A nanobody against a bacterial response regulator domain

Our starting design is a nanobody that sits with all three CDR loops against a bacterial response regulatory domain-containing protein. Every structure here is a computer model, and each verdict on binding is a prediction drawn from the modelled interface, with nothing measured.

The target sequence is: MATILIIEDEAHIARAVRDKLSHEGHLVDSVTSGPLALKFLEKSIPDLIILDVLMPDMDGFEVVERLKADSSTSSIPIMMLTVLSQDDKFQKLGVDAHLTKPYRGADLIRMVRDVLSRKSGGADGKQKDPSRG

The starting nanobody is: QVKLEESGGGLVQAGGSLRLSCAASGSTSGIFLMGWFRQAPGKEREFVADIRLSNGRTYYADSVKGRFTIYRDNYKNTVYLQMNSLKPEDTAVYYCNALDKDVKKQYWGQGTQVTVSS

In silico complex, binder last:
């Protein structure tokens, strides 16, 4: 169970992603632009950001750069959901996962789970393990 | 709707230089990022460099940093890749790439061959 922010200017895509992830038990908010996302993040820090690249005004690359430059948001995992593929630039920017549109709902759910499990510090389901120190 | 035309490829000896150019024409108002990828025979296409048209910010692959410089024409949607200190491993077909955020498309050129002889 996690809080997720979707940044996507196409409402039908945002709704489909939100419905799928909410059905999995996540608390999901969406905004339709980069500037609205930055404003949202001044008041609320989600566990995961799902982000499109090709958006009017502020594109997703610029959003990533701004989030990584600000210490209050730089640790939030970022998953790209976009038509772009074969672009290793996401890795250089520190993006945690990438899913290409069109996608399968099962792949979306699995990738979100995988990213969120890595955010928990790679605990592999362990809590307060003595070997962690 | 957008056409990308590369030029400037060719055969050059190791240590030499080439300048590639890419001109974008057509419905270009939404293009915000232009750059270069390359593909050597039997390998995956890889990122080389790009430039953000609004402010000139650049990114480079580590393998070309310090040797290649991407820049744009002040007048229009034309970008150049100055390639210095060329190595045989730079041999590839170089493709111009442009991203359009208004129509949400990625465009590719036909490619220009760069061959670096040892």
């Amino acid at each position: 169970m996690a809080t997720i922010l979707i940044i996507e200017d196409e409402a039908h895509i945002a709704r489909a992603v939100r419905d799928k992830l909410s059905h999995e038990g996540h608390l999901v908010d969406s905004v339709t632009s980069g500037p609205l996302a930055l404003k949202f993040l001044e008041k609320s820090i989600p566990d995961l950001i799902i982000l499109d690249v090709l958006m009017p005004d502020m594109d997703g690359f610029e959003v990533v750069e701004r989030l990584k430059a600000d210490s209050s948001t730089s640790s939030i995992p970022i998953m790209m959901l976009t038509v772009l593929s074969q672009d290793d630039k996401f890795q250089k920017l520190g993006v945690d996962a990438h899913l290409t549109k069109p996608y399968r709902g099962a792949d979306l759910i699995r990738m979100v789970r995988d990213v969120l499990s890595r955010k928990s510090g790679g605990a592999d389901g362990k809590q307060k393990d003595p070997s962690r120190g | 709707q957008v056409k990308l035309e590369e030029s400037g490829g060719g055969l050059v000896q190791a240590g030499g230089s080439l300048r590639l150019s890419c001109a974008a024409s057509g419905s270009t108002s939404g293009i915000f990022l232009m750059g270069w990828f390359r593909q050597a025979p039997g390998k995956e296409r890889e990122f080389v460099a790009d430039i953000r048209l609004s402010n000139g910010r650049t990114y480079y692959a580590d393998s070309v940093k310090g040797r290649f410089t991407i820049y744009r024409d002040n007048y229009k949607n034309t970008v150049y890749l100055q390639m210095n200190s060329l190595k045989p491993e730079d041999t590839a077909v170089y493709y111009c790439n442009a991203l359009d955020k208004d129509v949400k498309k990625q465009y590719w050129g036909q490619g220009t061959q760069v061959t670096v002889s040892s």

Numbering runs sequentially along each chain, without an antibody scheme. From the binder's CDR1, F32 lies against the target's L54 and D59, and L33 against its F61. In CDR2, D50, R52 and R57 form salt bridges with the target's K89, D59 and E65, respectively, while Y59 rests on its K89 and L93. In CDR3, L99 touches the target's L54 and L84, K101 hydrogen-bonds to its D57 backbone, K104 pairs with its D9 and E10, and Q106 leans on its L84. Each swap is made on the best binder so far, which we call the working design.

We begin with L33->Y in CDR1, and predicted binding is reduced. Tyrosine keeps leucine's contact with the target's F61 and also reaches its D59, but the binder's K101 loses its backbone hydrogen bond. The larger ring may be an awkward fit, though the contacts don't settle that. Leucine stays.

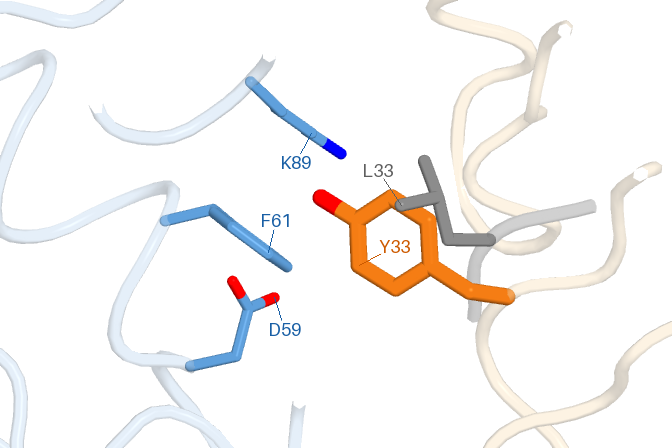
L33->Y beside the target's D59, F61 and K89, with the old side chain gray, the new one orange and target residues blue. Here and below, any dashes link polar atoms that lie close in one sampled model; the discussion ignores those that don't recur across predictions.

Next door we try F32->Y, and predicted binding is improved. The ring still lies against the target's L54 and D59, and its new hydroxyl allows a hydrogen bond to D59, which plausibly helps. Elsewhere, the binder's F47 gains a backbone hydrogen bond to the target's D88, A61 meets its K92, and E46 comes near the like-charged D88. The binder's D62 loses a salt bridge to K92, and K101 again loses its hydrogen bond, so that loss alone need not spoil a design. Y32 joins the working design.

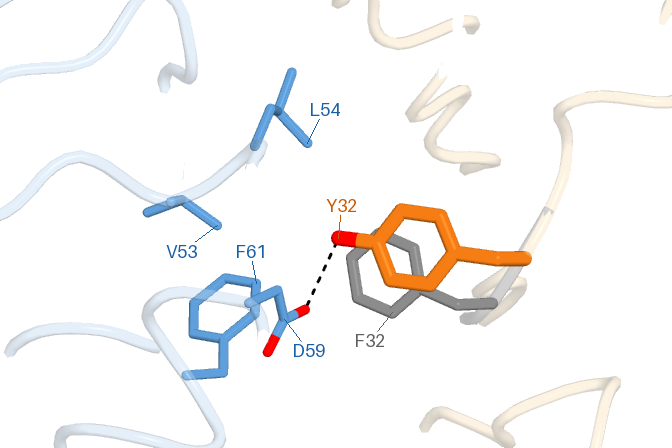
F32->Y with the target's V53, L54, D59 and F61.

With K101->R in CDR3, predicted binding is improved. The lysine has no stable contact at this stage, whereas arginine lies against the target's D57 and hydrogen-bonds to the backbone of M55 and D57. Its reach and multiple donors seem to suit this loop. We carry R101 forward.

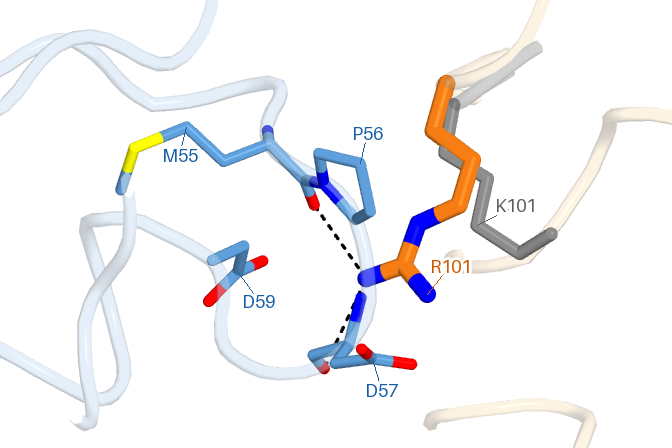
K101->R with the target's M55, P56, D57 and D59.

At the same position, R101->L leaves predicted binding sharply reduced. The model can no longer place the binder reliably. Leucine has neither the charge nor the side-chain donors that arginine offers the target's backbone, and it is probably a poor match for such polar surroundings.

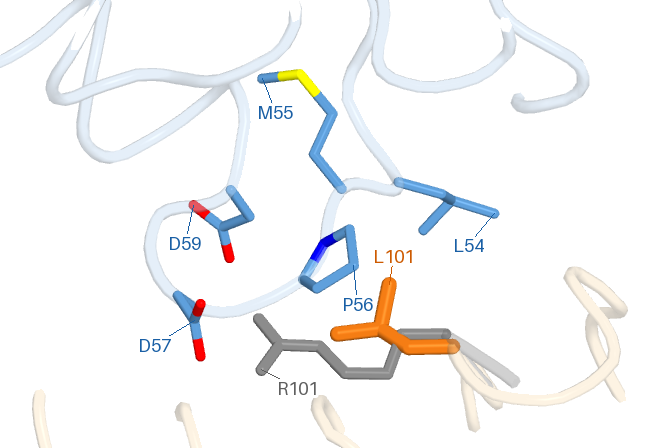
R101->L with the target's L54, M55, P56, D57 and D59.

The next design combines L33->T with R101->G, and predicted binding is greatly reduced. No dependable arrangement of the complex emerges. Threonine offers less nonpolar surface to the target's F61, and glycine removes the side chain that held its M55 and D57. We cannot divide the blame between them.

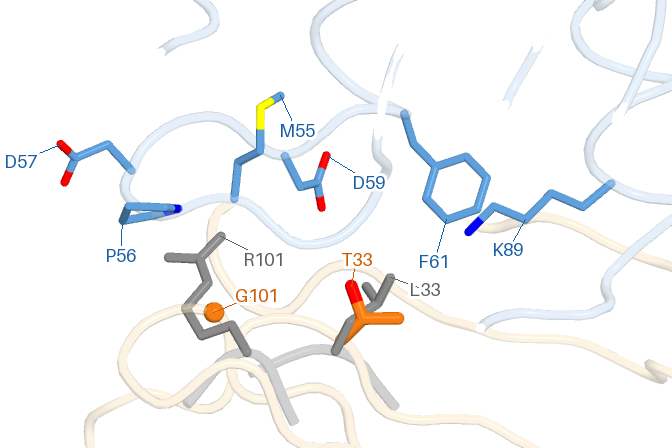
R101->G and L33->T with the target's M55, P56, D57, D59, F61 and K89.

In CDR2, R57->D leaves predicted binding essentially unchanged. Arginine forms salt bridges with E62 and E65 on a target helix, while aspartate makes no lasting contact. Since even a charge reversal is tolerated, those bridges appear to add little, perhaps because water competes for them. The working design keeps R57.

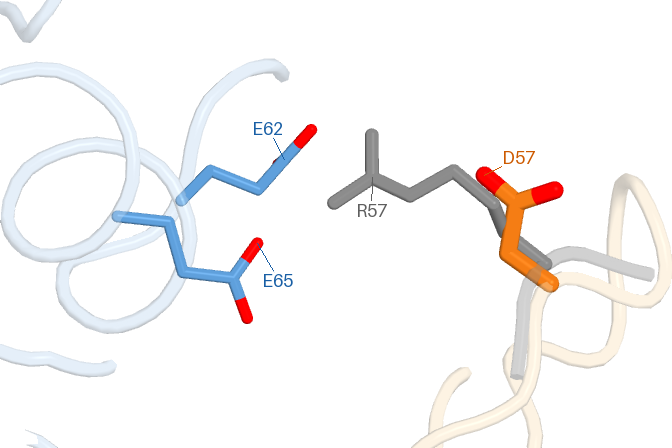
R57->D with the target's E62 and E65.

For D50->S, also in CDR2, predicted binding is steeply reduced. Aspartate pairs with the target's K89, and with neutral serine the binder's position becomes uncertain. This salt bridge seems to matter far more than those of the binder's R57, although both look attractive in a structure.

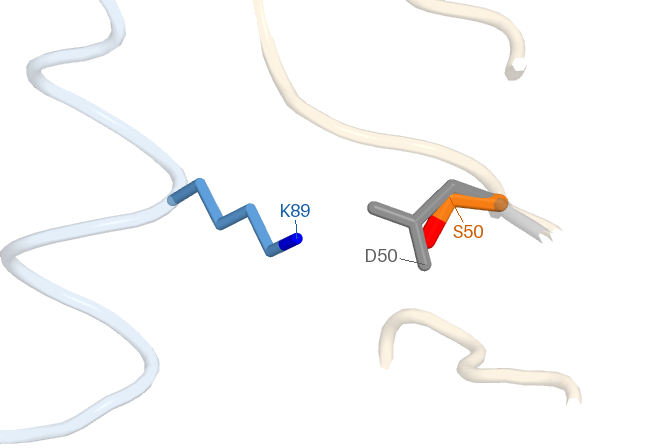
D50->S, overlaid on the earlier design's pose, with the target's K89.

Now R52->F comes together with D100->E, and predicted binding is much reduced. The model finds no convincing way to seat this binder. Phenylalanine cannot replace arginine's salt bridge to the target's D59, while the binder's D100 only grazes L54. The lost bridge is the likelier cause, but neither swap is tested alone.

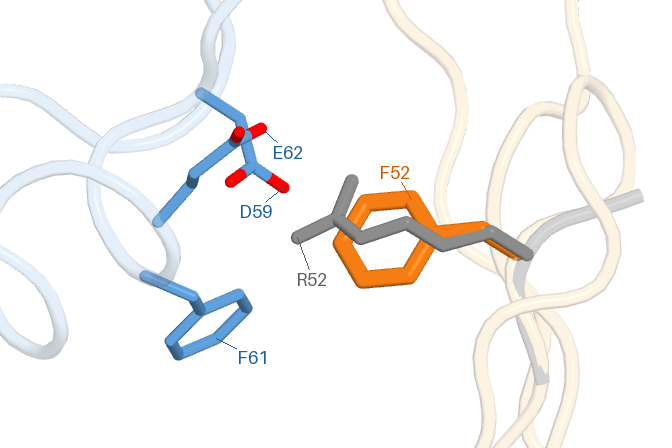
R52->F, overlaid on the earlier design's pose, with the target's D59, F61 and E62.

When we pair D50->Y with K104->R, predicted binding is heavily reduced. Again the docking is unreliable. Tyrosine removes the charge facing the target's K89. Arginine keeps the charge facing its D9 and E10, but changes the shape of a side chain that also lies against L54 and bonds to its backbone. Given the serine result, the change at binder position 50 could be enough, so arginine's own effect remains open.

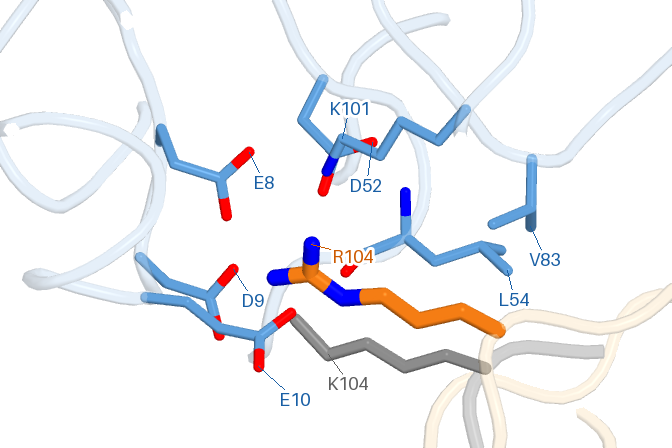
K104->R, overlaid on the earlier design's pose, with the target's own E8, D9, E10, D52, L54, V83 and K101.

Taking K104->I alone, we find predicted binding greatly reduced. No trustworthy complex is left to inspect. Isoleucine is nonpolar, like lysine's stem, but lacks the charged tip that reaches the target's D9 and E10, which suggests that packing is not enough here.

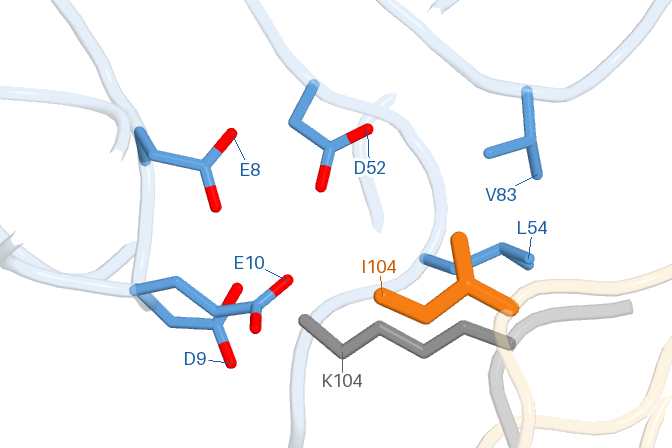
K104->I, overlaid on the earlier design's pose, with the target's E8, D9, E10, D52, L54 and V83.

With K104->E, predicted binding is sharply reduced. The binder has no well-defined placement. Where lysine complements the target's D9 and E10, glutamate would bring another negative charge, and repulsion is a reasonable inference.

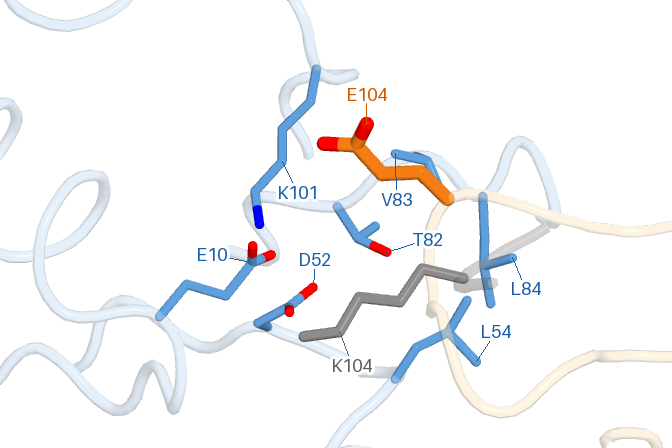
K104->E, overlaid on the earlier design's pose, with the target's own E10, D52, L54, T82, V83, L84 and K101.

Two CDR3 swaps come next, D102->R and Q106->E, and predicted binding is greatly improved. Binder position 102 has no steady partner before or after. At 106, glutamine already touches the target's L84 and hydrogen-bonds to S85. Glutamate keeps both and adds hydrogen bonds to the S85 backbone and to Q86, while the binder's W108 gains one to S85. A carboxylate is a good acceptor for such a loop, so the contacts point toward E106, but an indirect contribution from R102 cannot be excluded. Both enter the working design.

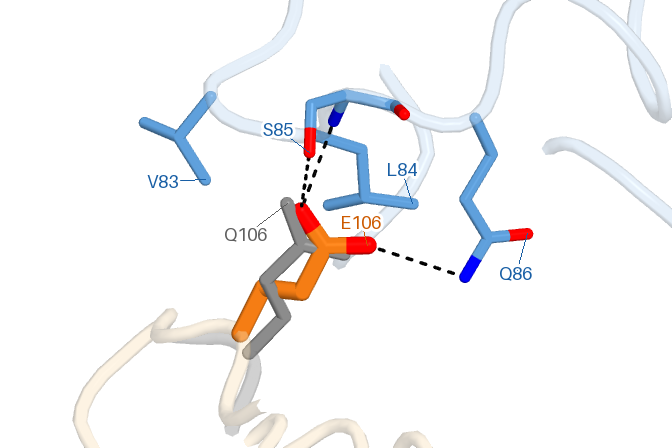
Q106->E with the target's V83, L84, S85 and Q86.

Returning to the binder's position 101, R101->S gives reduced predicted binding. Arginine now lies along the target's P56 and D57 while bonding to the M55 and D57 backbone, and serine merely brushes M55. It is polar, but apparently too short.

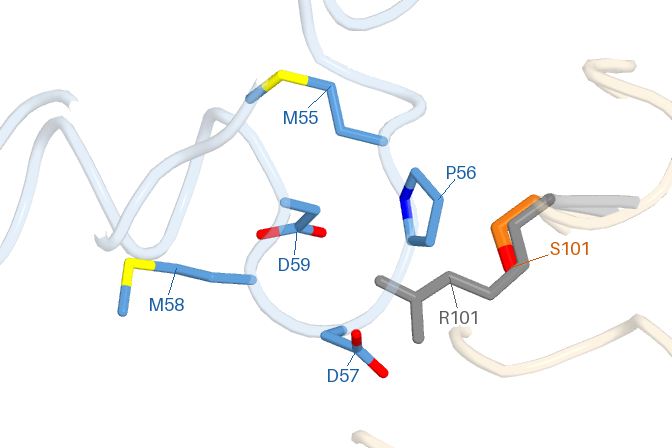
R101->S with the target's M55, P56, D57, M58 and D59.

Combining Y59->L and E106->S leaves predicted binding markedly reduced. Leucine hardly reaches the target's K89 and L93, on which tyrosine rests. Serine makes only glancing contact with its L84 and Q86, and the hydrogen bonds from the binder's E106 and W108 disappear. Both patches loosen, and either could account for the drop.

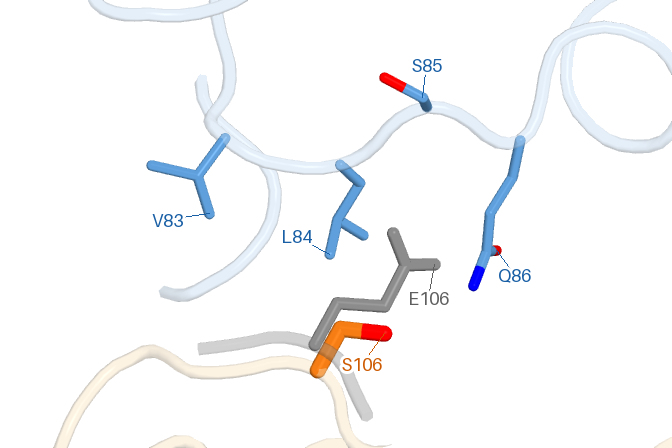
E106->S with the target's V83, L84, S85 and Q86.

Under K104->F, predicted binding is strongly reduced. The ring still lies against the target's L54, but the salt bridges to D9 and E10 and the hydrogen bond to the L54 backbone are gone. As with isoleucine, nonpolar contact seems no substitute for lysine's charged tip.

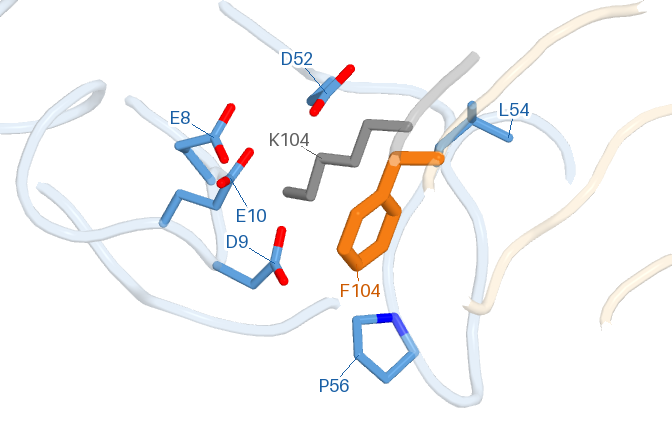
K104->F with the target's E8, D9, E10, D52, L54 and P56.

With R101->K, predicted binding is about the same. Lysine keeps the hydrogen bond to the target's D57 backbone, though it gives up arginine's other contacts. Arginine's earlier advantage therefore seems to depend on the rest of the design, and here either long, basic side chain serves. R101 stays.

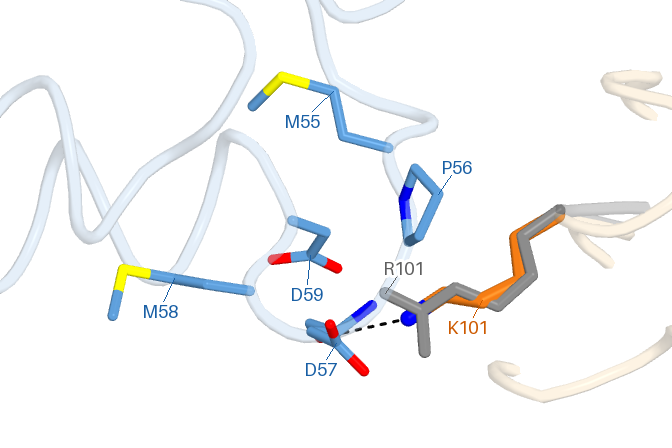
R101->K with the target's M55, P56, D57, M58 and D59.

The best design overall carries F32->Y, K101->R, D102->R and Q106->E. Its predicted binding is greatly improved over the start, and its interface is modelled with confidence.

Its sequence is: QVKLEESGGGLVQAGGSLRLSCAASGSTSGIYLMGWFRQAPGKEREFVADIRLSNGRTYYADSVKGRFTIYRDNYKNTVYLQMNSLKPEDTAVYYCNALDRRVKKEYWGQGTQVTVSS

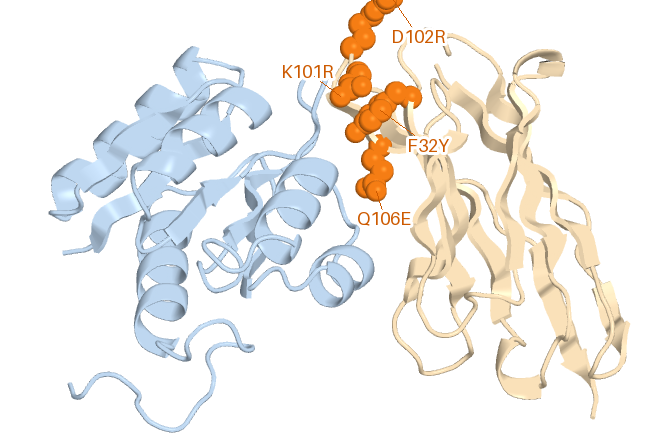
The whole final complex, with the target pale blue, the binder pale orange and side chains that differ from the start as orange spheres.

So what does this target want? The predictions favor lysine at binder position 104, facing the target's D9 and E10, aspartate at 50, facing its K89, and arginine or lysine at 101, reaching its D57 backbone. They favor tyrosine at 32, which can both cover L54 and bond to D59, and leucine over tyrosine at 33, against F61. On the evidence of paired swaps only, they also favor the binder's E106 against the target's L84 to Q86 loop, together with R102, and keeping its R52 and Y59. Binder position 57 appears forgiving. What the predictions disfavor is a nonpolar or acidic side chain at 104, a short or nonpolar one at 101, and losing the negative charge at 50.